The target was a DUF7768 domain-containing protein, and the sequence used may represent just one domain of it.

Target sequence: MKRVVIESPYAGTSEDEEKRLEETRRNIKYARACYNDSLRKGEAPYASHLNFPQPGVLDDNVPEDRKRGIDAGLEITRDFDLTAVYTDLGISKGMTYGIERAKTLGRLVEERQLGENWEEEYEKRVGTHSHNGLFA

The starting binder was a 68-residue minibinder with two helices facing the target.

Starting sequence: GEGEESEEDEEENREALLELLIFHMGWLVQLQAWLLEALQNGASDEYIRFLKEFIDNTQFMIDAIMAQ

Predicted structure:
């Protein structure tokens, strides 16, 4: 049984705010597809970037309970077997932090790709966009 | 092969997924509490959108695990 940390991009990088938000929405869709891919492989995945933002994205006004949530996520994954790095959209700076953490912990790092048609395949599987309706 | 997996491997997978499910459910409650507080205190639209986004992400992971 493999417990797997999922690494994929999250934050958009364009200078234009509207385009940057659209990039983030697409990255979230990709992360969800990666999460499902890990589940399909019989793994127990954890995607920290879907659970809580990476360092440097947080508002300055962070409650202590929020910090405890971040620390708990890091602790639950401390002894995970594998960090799976999904590279279809490239390797972001946030992913680099996750890869370095895996190296520090002595965790195996594995590169993965969903393939060029990942978005179309994801759309077929979901059928609707109900999970994202709250943001539209 | 999936047909070659032992009952021990299947049980270990179920246990790992259950542990993650419990963790995400607890986190969902915390995010929802923060959203309620933010709405009551008139927090910025940006912070409220941020909380709603991660509530939706956390719900996705819960649903995906439960579908296994």
């Amino acid at each position: 049984m493999k417990r797997v940390v999922i690494e994929s991009p999250y934050a958009g990088t364009s200078e234009d705010e509207e385009k940057r938000l659209e990039e983030t929405r697409r990255n979230i869709k990709y992360a969800r597809a990666c999460y499902n891919d890990s589940l399909r492989k019989g793994e127990a995945p954890y995607a920290s970037h879907l659970n809580f933002p990476q360092p440097g994205v947080l508002d300055d006004n962070v409650p202590e309970d929020r910090k405890r949530g971040i620390d708990a996520g890091l602790e639950i994954t401390r002894d995970f077997d594998l960090t799976a790095v999904y590279t279809d959209l490239g390797i972001s700076k946030g992913m680099t932090y996750g890869i370095e953490r895996a190296k520090t912990l002595g965790r195996l790092v594995e590169e993965r790709q969903l393939g060029e048609n990942w978005e179309e395949e994801y759309e077929k599987r979901v059928g609707t966009h109900s999970h994202n309706g709250l943001f539209a | 092969g999936e047909g070659e997996e032992s009952e021990e491997d299947e049980e270990e997978n179920r246990e790992a997924l259950l542990e993650l499910l419990i963790f995400h459910m607890g986190w969902l409650v915390q995010l929802q509490a923060w959203l309620l507080e933010a709405l009551q205190n008139g927090a910025s639209d940006e912070y409220i959108r941020f909380l709603k986004e991660f509530i939706d992400n956390t719900q996705f992971m819960i649903d995906a695990i439960m579908a296994q």

The site on the target included an aromatic and aliphatic stretch from Ala44 to Pro53, a helix bearing Ile28, Arg32, Tyr35 and Leu39, and the nearby Met1, Arg3, Tyr10, Arg66 and Ile76. Each reported effect rested on a computed assessment of a predicted complex, and neither structures nor effects were measured. All substitutions were in the binder and were made on the working design, the best up to that point.

E19Y/N57L/F60Y/M61L was predicted to impair binding severely. No reliable complex emerged, so the new contacts were unknown. Binder Asn57 had hydrogen-bonded to target Tyr10 and Arg32, which a leucine side chain cannot do, while Phe60 and Met61 had both rested against target Tyr35.

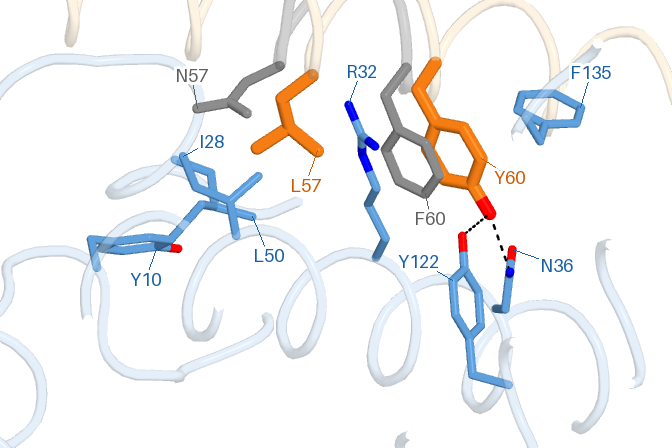
F60Y and N57L near target Tyr10, Arg32, Asn36 and Leu50, with old side chains in gray, new ones in orange and target residues in blue. Here and below, any dashes link polar atoms that lie close in one sampled model; the text follows the consensus of the predictions, so the two can differ.

With E53L/F54Y/T58A/F60Y, the modelled interaction became much weaker. Binder Leu53 still touched target Ile28 but lacked the glutamate's hydrogen bond to Tyr10, which bonded to the new Tyr54 instead. Binder Tyr60 lost the phenylalanine's contacts with target Tyr35 and Asn36, so an added hydroxyl may have fitted poorly there.

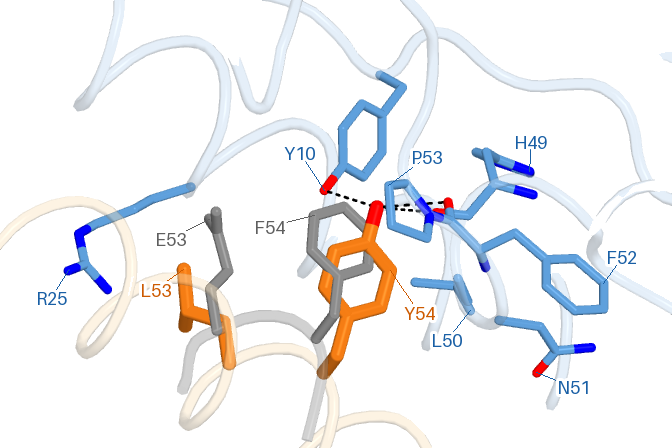
F54Y and E53L beside target Tyr10 and the stretch from His49 to Pro53.

E53N/F54Y/D56S/I65T was expected to hurt considerably. The shorter Asn53 only grazed target Tyr10, and Ser56 made a hydrogen bond to target Arg32 where aspartate had formed a salt bridge. A new bond from binder Thr65 to target Tyr35 apparently did not make up for these losses.

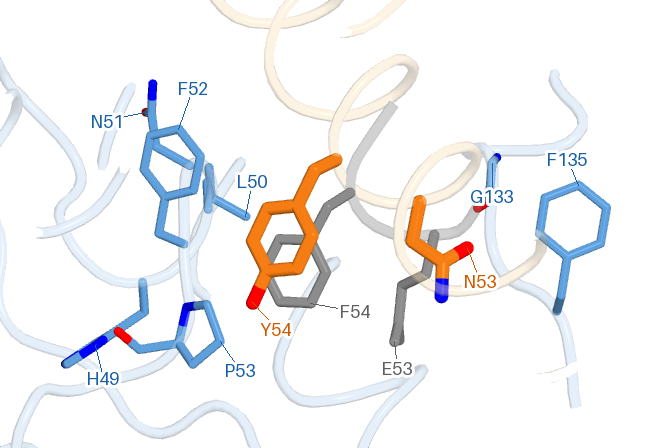
F54Y and E53N with target Leu50, Asn51, Phe52 and Pro53.

E15R/F50M/F54G was predicted to improve binding and became the working design. Binder Met50 lay against target Phe52, whereas the phenylalanine had touched Pro53 and Leu58, and position 15 made no stable contact before or after. Gly54 gave up nearly all of the old ring's packing against target Tyr10 and Leu50 through Pro53. The contacts did not explain the gain, although removing bulk may have let the helix settle more comfortably.

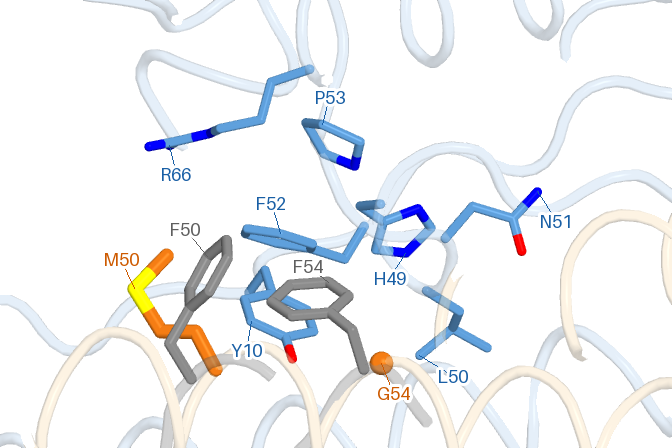
F54G and F50M near target Tyr10, Leu50, Phe52, Pro53 and Arg66.

The predicted effect of A16E/W34F/Q68K was strongly negative. The binder shifted, and its residue 34 left target Asp65 for Leu74, Tyr97 and Arg101. Binder Glu16, replacing an alanine that had touched target Arg3, ended up near the like charge of target Glu17, and Lys68 lost the glutamine's contact with target Leu39.

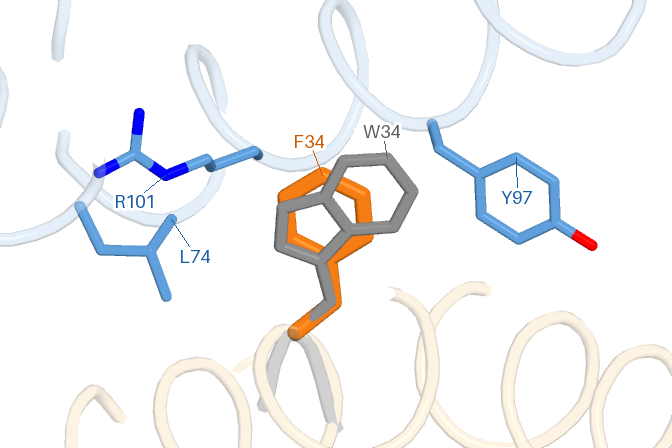
W34F with target Leu74, Tyr97 and Arg101, the old binder laid onto the new pose.

Y47W/R49E/N57Q/F60Y was predicted to weaken binding greatly. Binder Gln57 kept the same polar group on a longer side chain but lost the hydrogen bonds to target Tyr10 and Arg32, suggesting that reach mattered. Tyr60 bonded to target Asn36 but again left Tyr35. Neither Trp47 nor Glu49 engaged the target consistently.

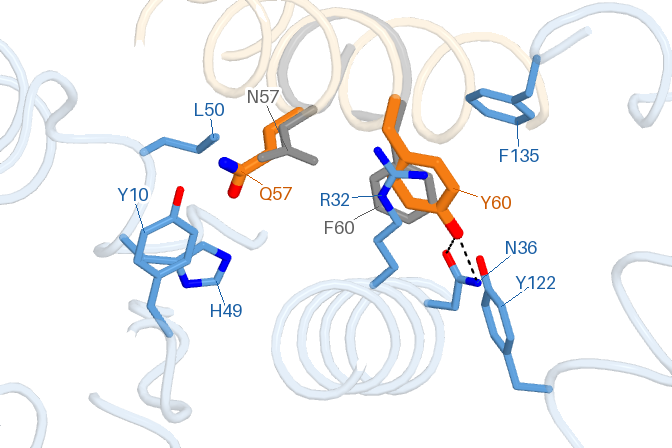
F60Y and N57Q near target Tyr10, Arg32, Asn36 and Leu50.

For E12W/L20V/E53D/I65L, the modelled interaction weakened sharply. Binder Val20 no longer filled the surface that leucine had covered on target Ala44, Tyr46 and Ile76. Asp53 retained the charge of glutamate but not its hydrogen bond to target Tyr10. Both side chains were probably too short, while contacts at positions 12 and 65 hardly changed.

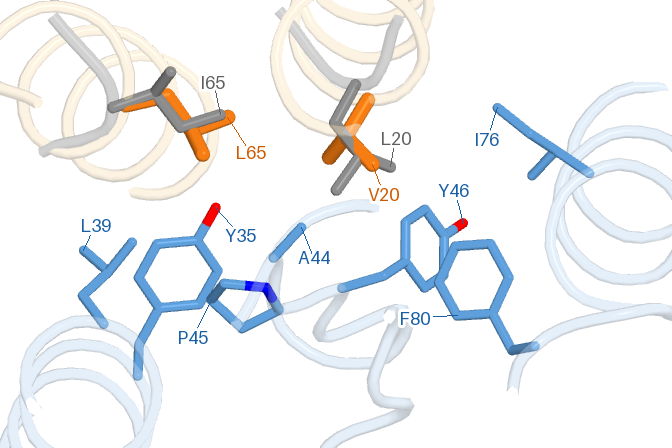
L20V and I65L with target Tyr35, Leu39, Ala44, Tyr46 and Ile76.

N13D/E19Q/A64E was expected to hurt. The neutral Gln19 lost a salt bridge that binder Glu19 made with target Arg3 in the working design, a plausible cost. Asp13 moved from the target backbone at Gly42 and Glu43 to Met1, and Glu64 added a hydrogen bond to target Asn36.

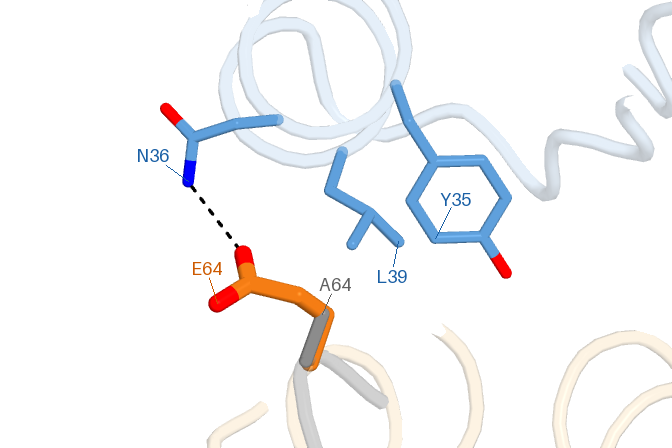
A64E beside target Tyr35, Asn36 and Leu39.

L20A/E53F/Q68W had a large negative predicted effect, and the binder could not be placed with confidence. Alanine removed most of the side chain that had covered target Ala44, Tyr46 and Ile76, and phenylalanine could not supply the hydrogen bond to target Tyr10. Either loss could have contributed, as could the bulkier residue 68.

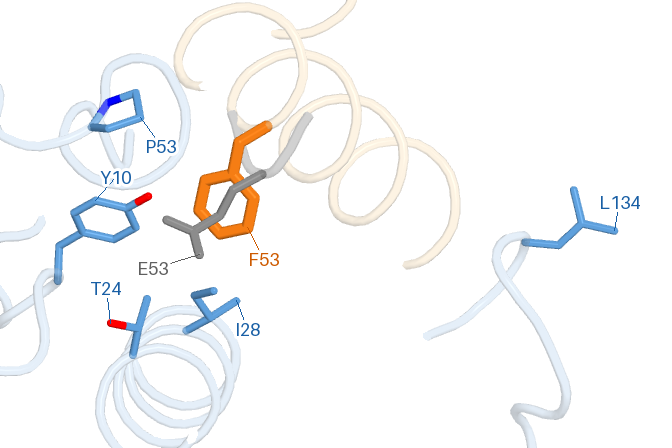
E53F near target Tyr10, Thr24 and Ile28.

A16S/W27Y/G54M was predicted to impair binding. Binder Ser16 stayed against target Arg3. Tyr27 kept contact with target Phe52 but not Gly69, and its backbone hydrogen-bond partner changed from Phe52 to Asn51. Met54 packed against target Asn51 through Pro53, so refilling the space left by glycine brought no net benefit in this combination.

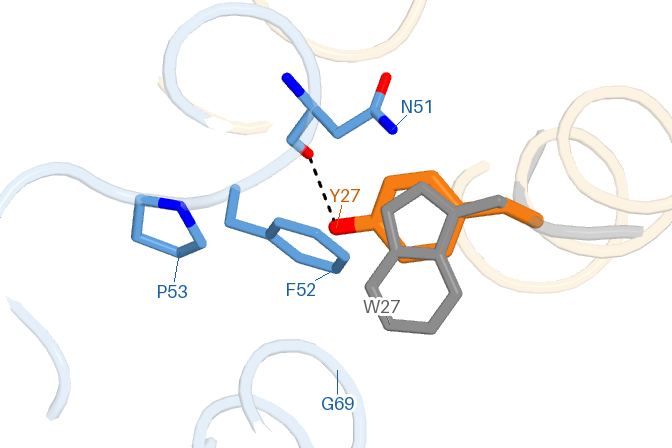
W27Y with target Asn51, Phe52, Pro53 and Gly69.

F23L/W34N/M50V made the modelled interaction far weaker. Binder Leu23 retained target Ile76 but lost Tyr46 and Ala72, the small Asn34 left target Asp65, and Val50 touched target Phe52 and Pro53. The whole binder shifted, suggesting that one or both of the lost aromatic rings had helped to position it.

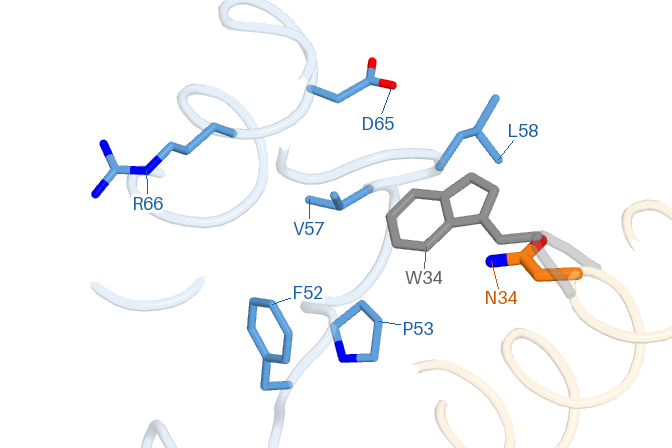
W34N near target Phe52, Val57, Leu58 and Asp65.

E19Y/W34K/F60E/M61Y was expected to hurt badly and yielded no dependable pose. It removed the acidic partner of target Arg3, put charges in place of two packing aromatics, and introduced a rigid ring where the flexible binder Met61 had fitted against target Tyr35 and Leu50. Their effects could not be separated.

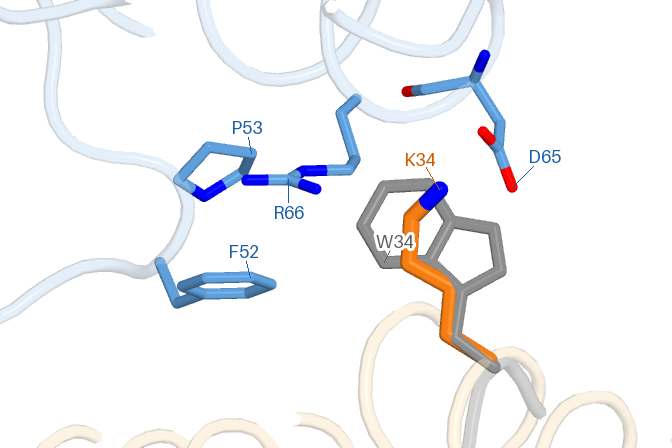
W34K with target Phe52, Asp65 and Arg66, the variant laid onto the earlier design's pose.

Binding was predicted to weaken markedly with E19D/F23Y/E53M/N57M. The shorter Asp19 made no salt bridge to target Arg3. The two methionines found packing around target Ile28 and Arg32 but gave up the hydrogen bonds to Tyr10 and Arg32, probably a poor exchange. Binder Tyr23 gained a bond to the backbone of target Gly73.

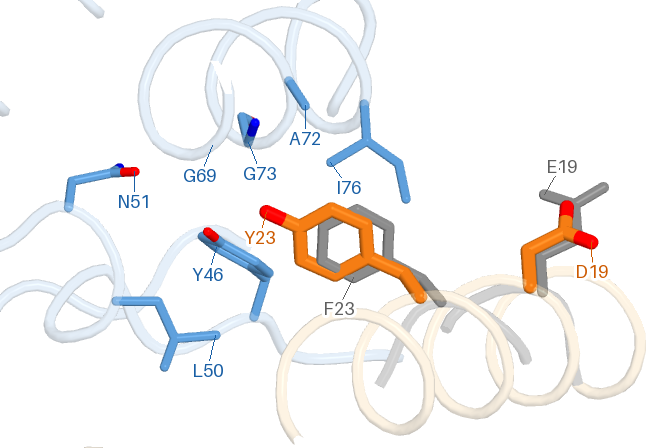
F23Y and E19D near target Tyr46, Ala72, Gly73 and Ile76.

The predicted effect of E19R/F23L/L31Y was negative. Binder Arg19 carried the same charge as target Arg3 and lost the salt bridge, while Leu23 kept target Tyr46 and Ile76 but not Ala72. A new hydrogen bond from Tyr31 to the backbone of target Asn51 seemed insufficient to compensate.

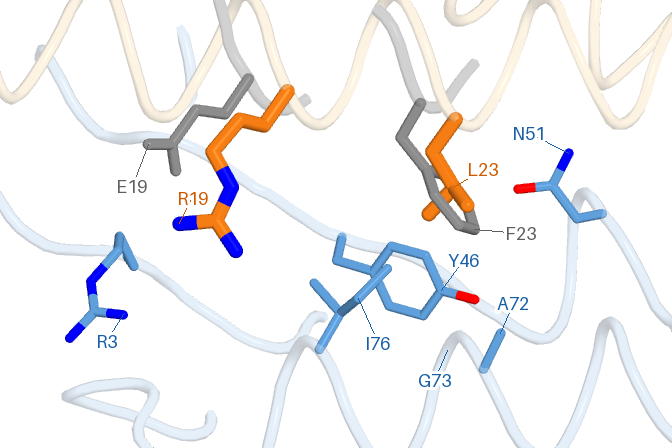
F23L and E19R with target Arg3, Tyr46, Ala72 and Ile76.

A16I/H24N/I65V/A67E was predicted to strengthen binding and was carried forward as the working design. The larger Ile16 reached target Met1 as well as Arg3, and binder Asn13 and Leu17 also moved onto Met1. Asn24 exchanged the histidine's packing on target Tyr46 for hydrogen bonds to Tyr35 and Asn51. Val65 sat more firmly on target Tyr35, and Glu67 brushed target Arg125. Closer packing and better polar pairing may both have contributed.

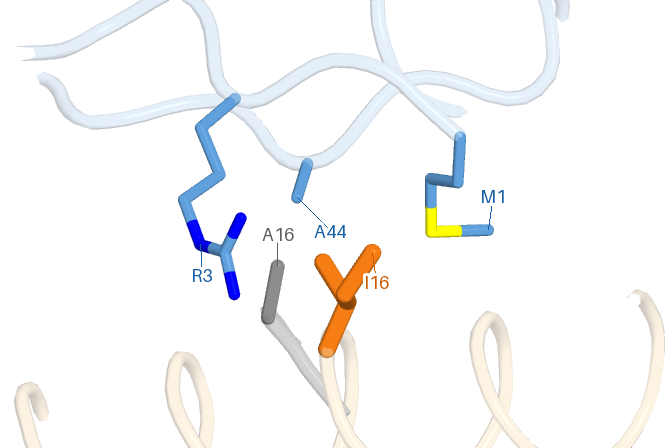
A16I beside target Met1, Arg3 and Ala44.

I16A/G54F/V65I/E67A was expected to hurt. It restored four starting residues while keeping Asn24. Binder Phe54 regained broad packing on target Tyr10 and Leu50 through Pro53, but Ile65 loosened on target Tyr35, and binder Asn13 and Leu17 lost their hydrogen bond and packing, respectively, with target Met1. Extensive contact at position 54 again failed to give a better design.

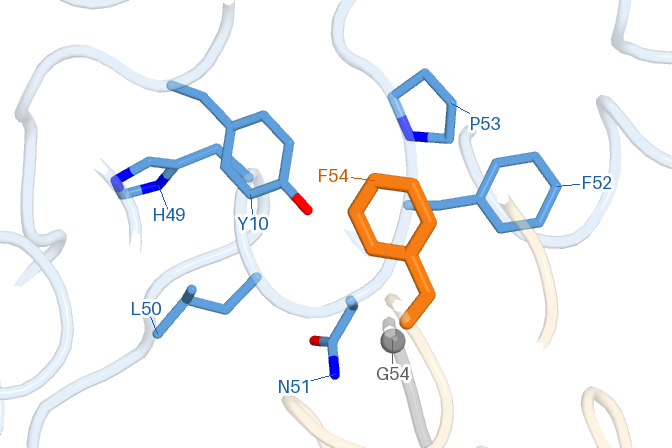
G54F with target Tyr10, Leu50, Asn51, Phe52 and Pro53.

With E19G/L31I/N57G/A64L, the modelled interaction became weaker. The glycines removed the salt bridge to target Arg3 and the hydrogen bond to Arg32, and may also have made the helices less stable. Binder Ile31 stayed on target Phe52, while Leu64 packed against target Asn36 and Leu39 rather than Tyr35.

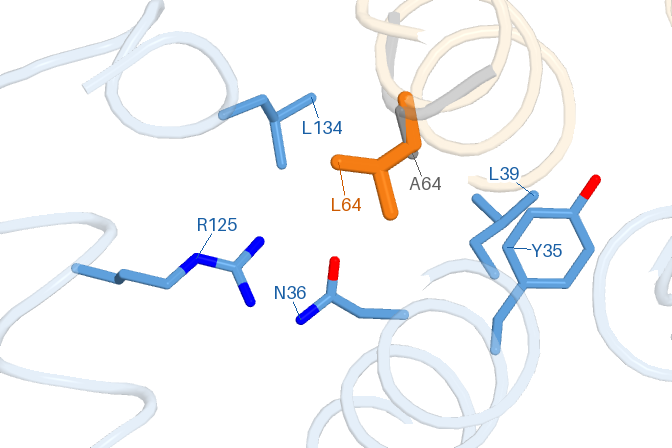
A64L near target Tyr35, Asn36 and Leu39.

I16V/A64E/E67K left predicted binding essentially unchanged and was not adopted. Binder Val16 preserved the contacts with target Met1 and Arg3, Glu64 traded packing on target Tyr35 for a hydrogen bond to Asn36, and Lys67 lost only a marginal contact with target Arg125. These positions appeared to allow some variation.

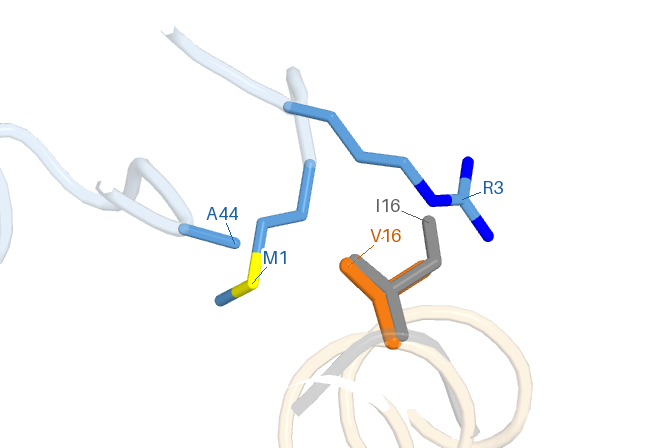
I16V beside target Met1, Arg3 and Ala44.

The best design overall combined E15R/F50M/F54G with A16I/H24N/I65V/A67E. Its interface was modelled with confidence, and it was predicted to bind far better than the starting design.

Final sequence: GEGEESEEDEEENRRILLELLIFNMGWLVQLQAWLLEALQNGASDEYIRMLKEGIDNTQFMIDAVMEQ

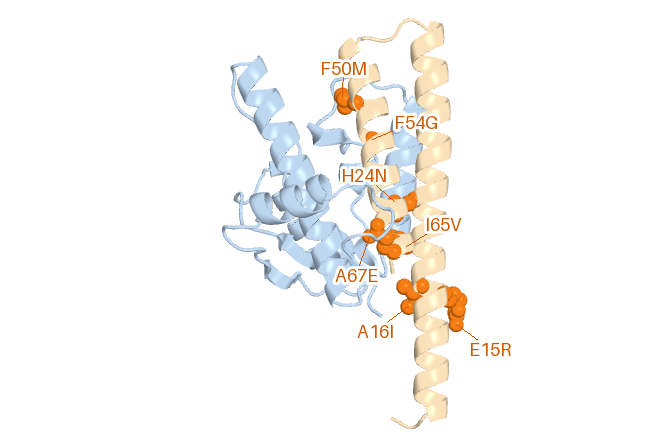
The whole final complex, with the target in pale blue, the binder in pale orange and side chains that differ from the start as orange spheres.

Because substitutions always came in groups, the preferences at individual positions were inferences. On the first binder helix, the predictions favored a branched hydrophobic residue at 16 against target Met1 and Arg3, Glu19 paired with Arg3, and Leu20 and Phe23 over target Tyr46. They also favored Asn24 bonding to target Tyr35 and Asn51, Trp27 and Leu31 on target Phe52, and Trp34 near target Arg66.

On the second helix, they favored Glu53 and Asn57 as polar partners of the right length for target Tyr10 and Arg32, Phe60 against Arg32, and Met61 and Val65 against target Tyr35. Methionine at 50 and glycine at 54 suited the surface around target Phe52 and Pro53. The predictions argued against changing the length or polarity of residues 19, 53 and 57, shrinking Leu20, replacing Trp34 or Phe60, and adding bulk at 54 simply to gain contact.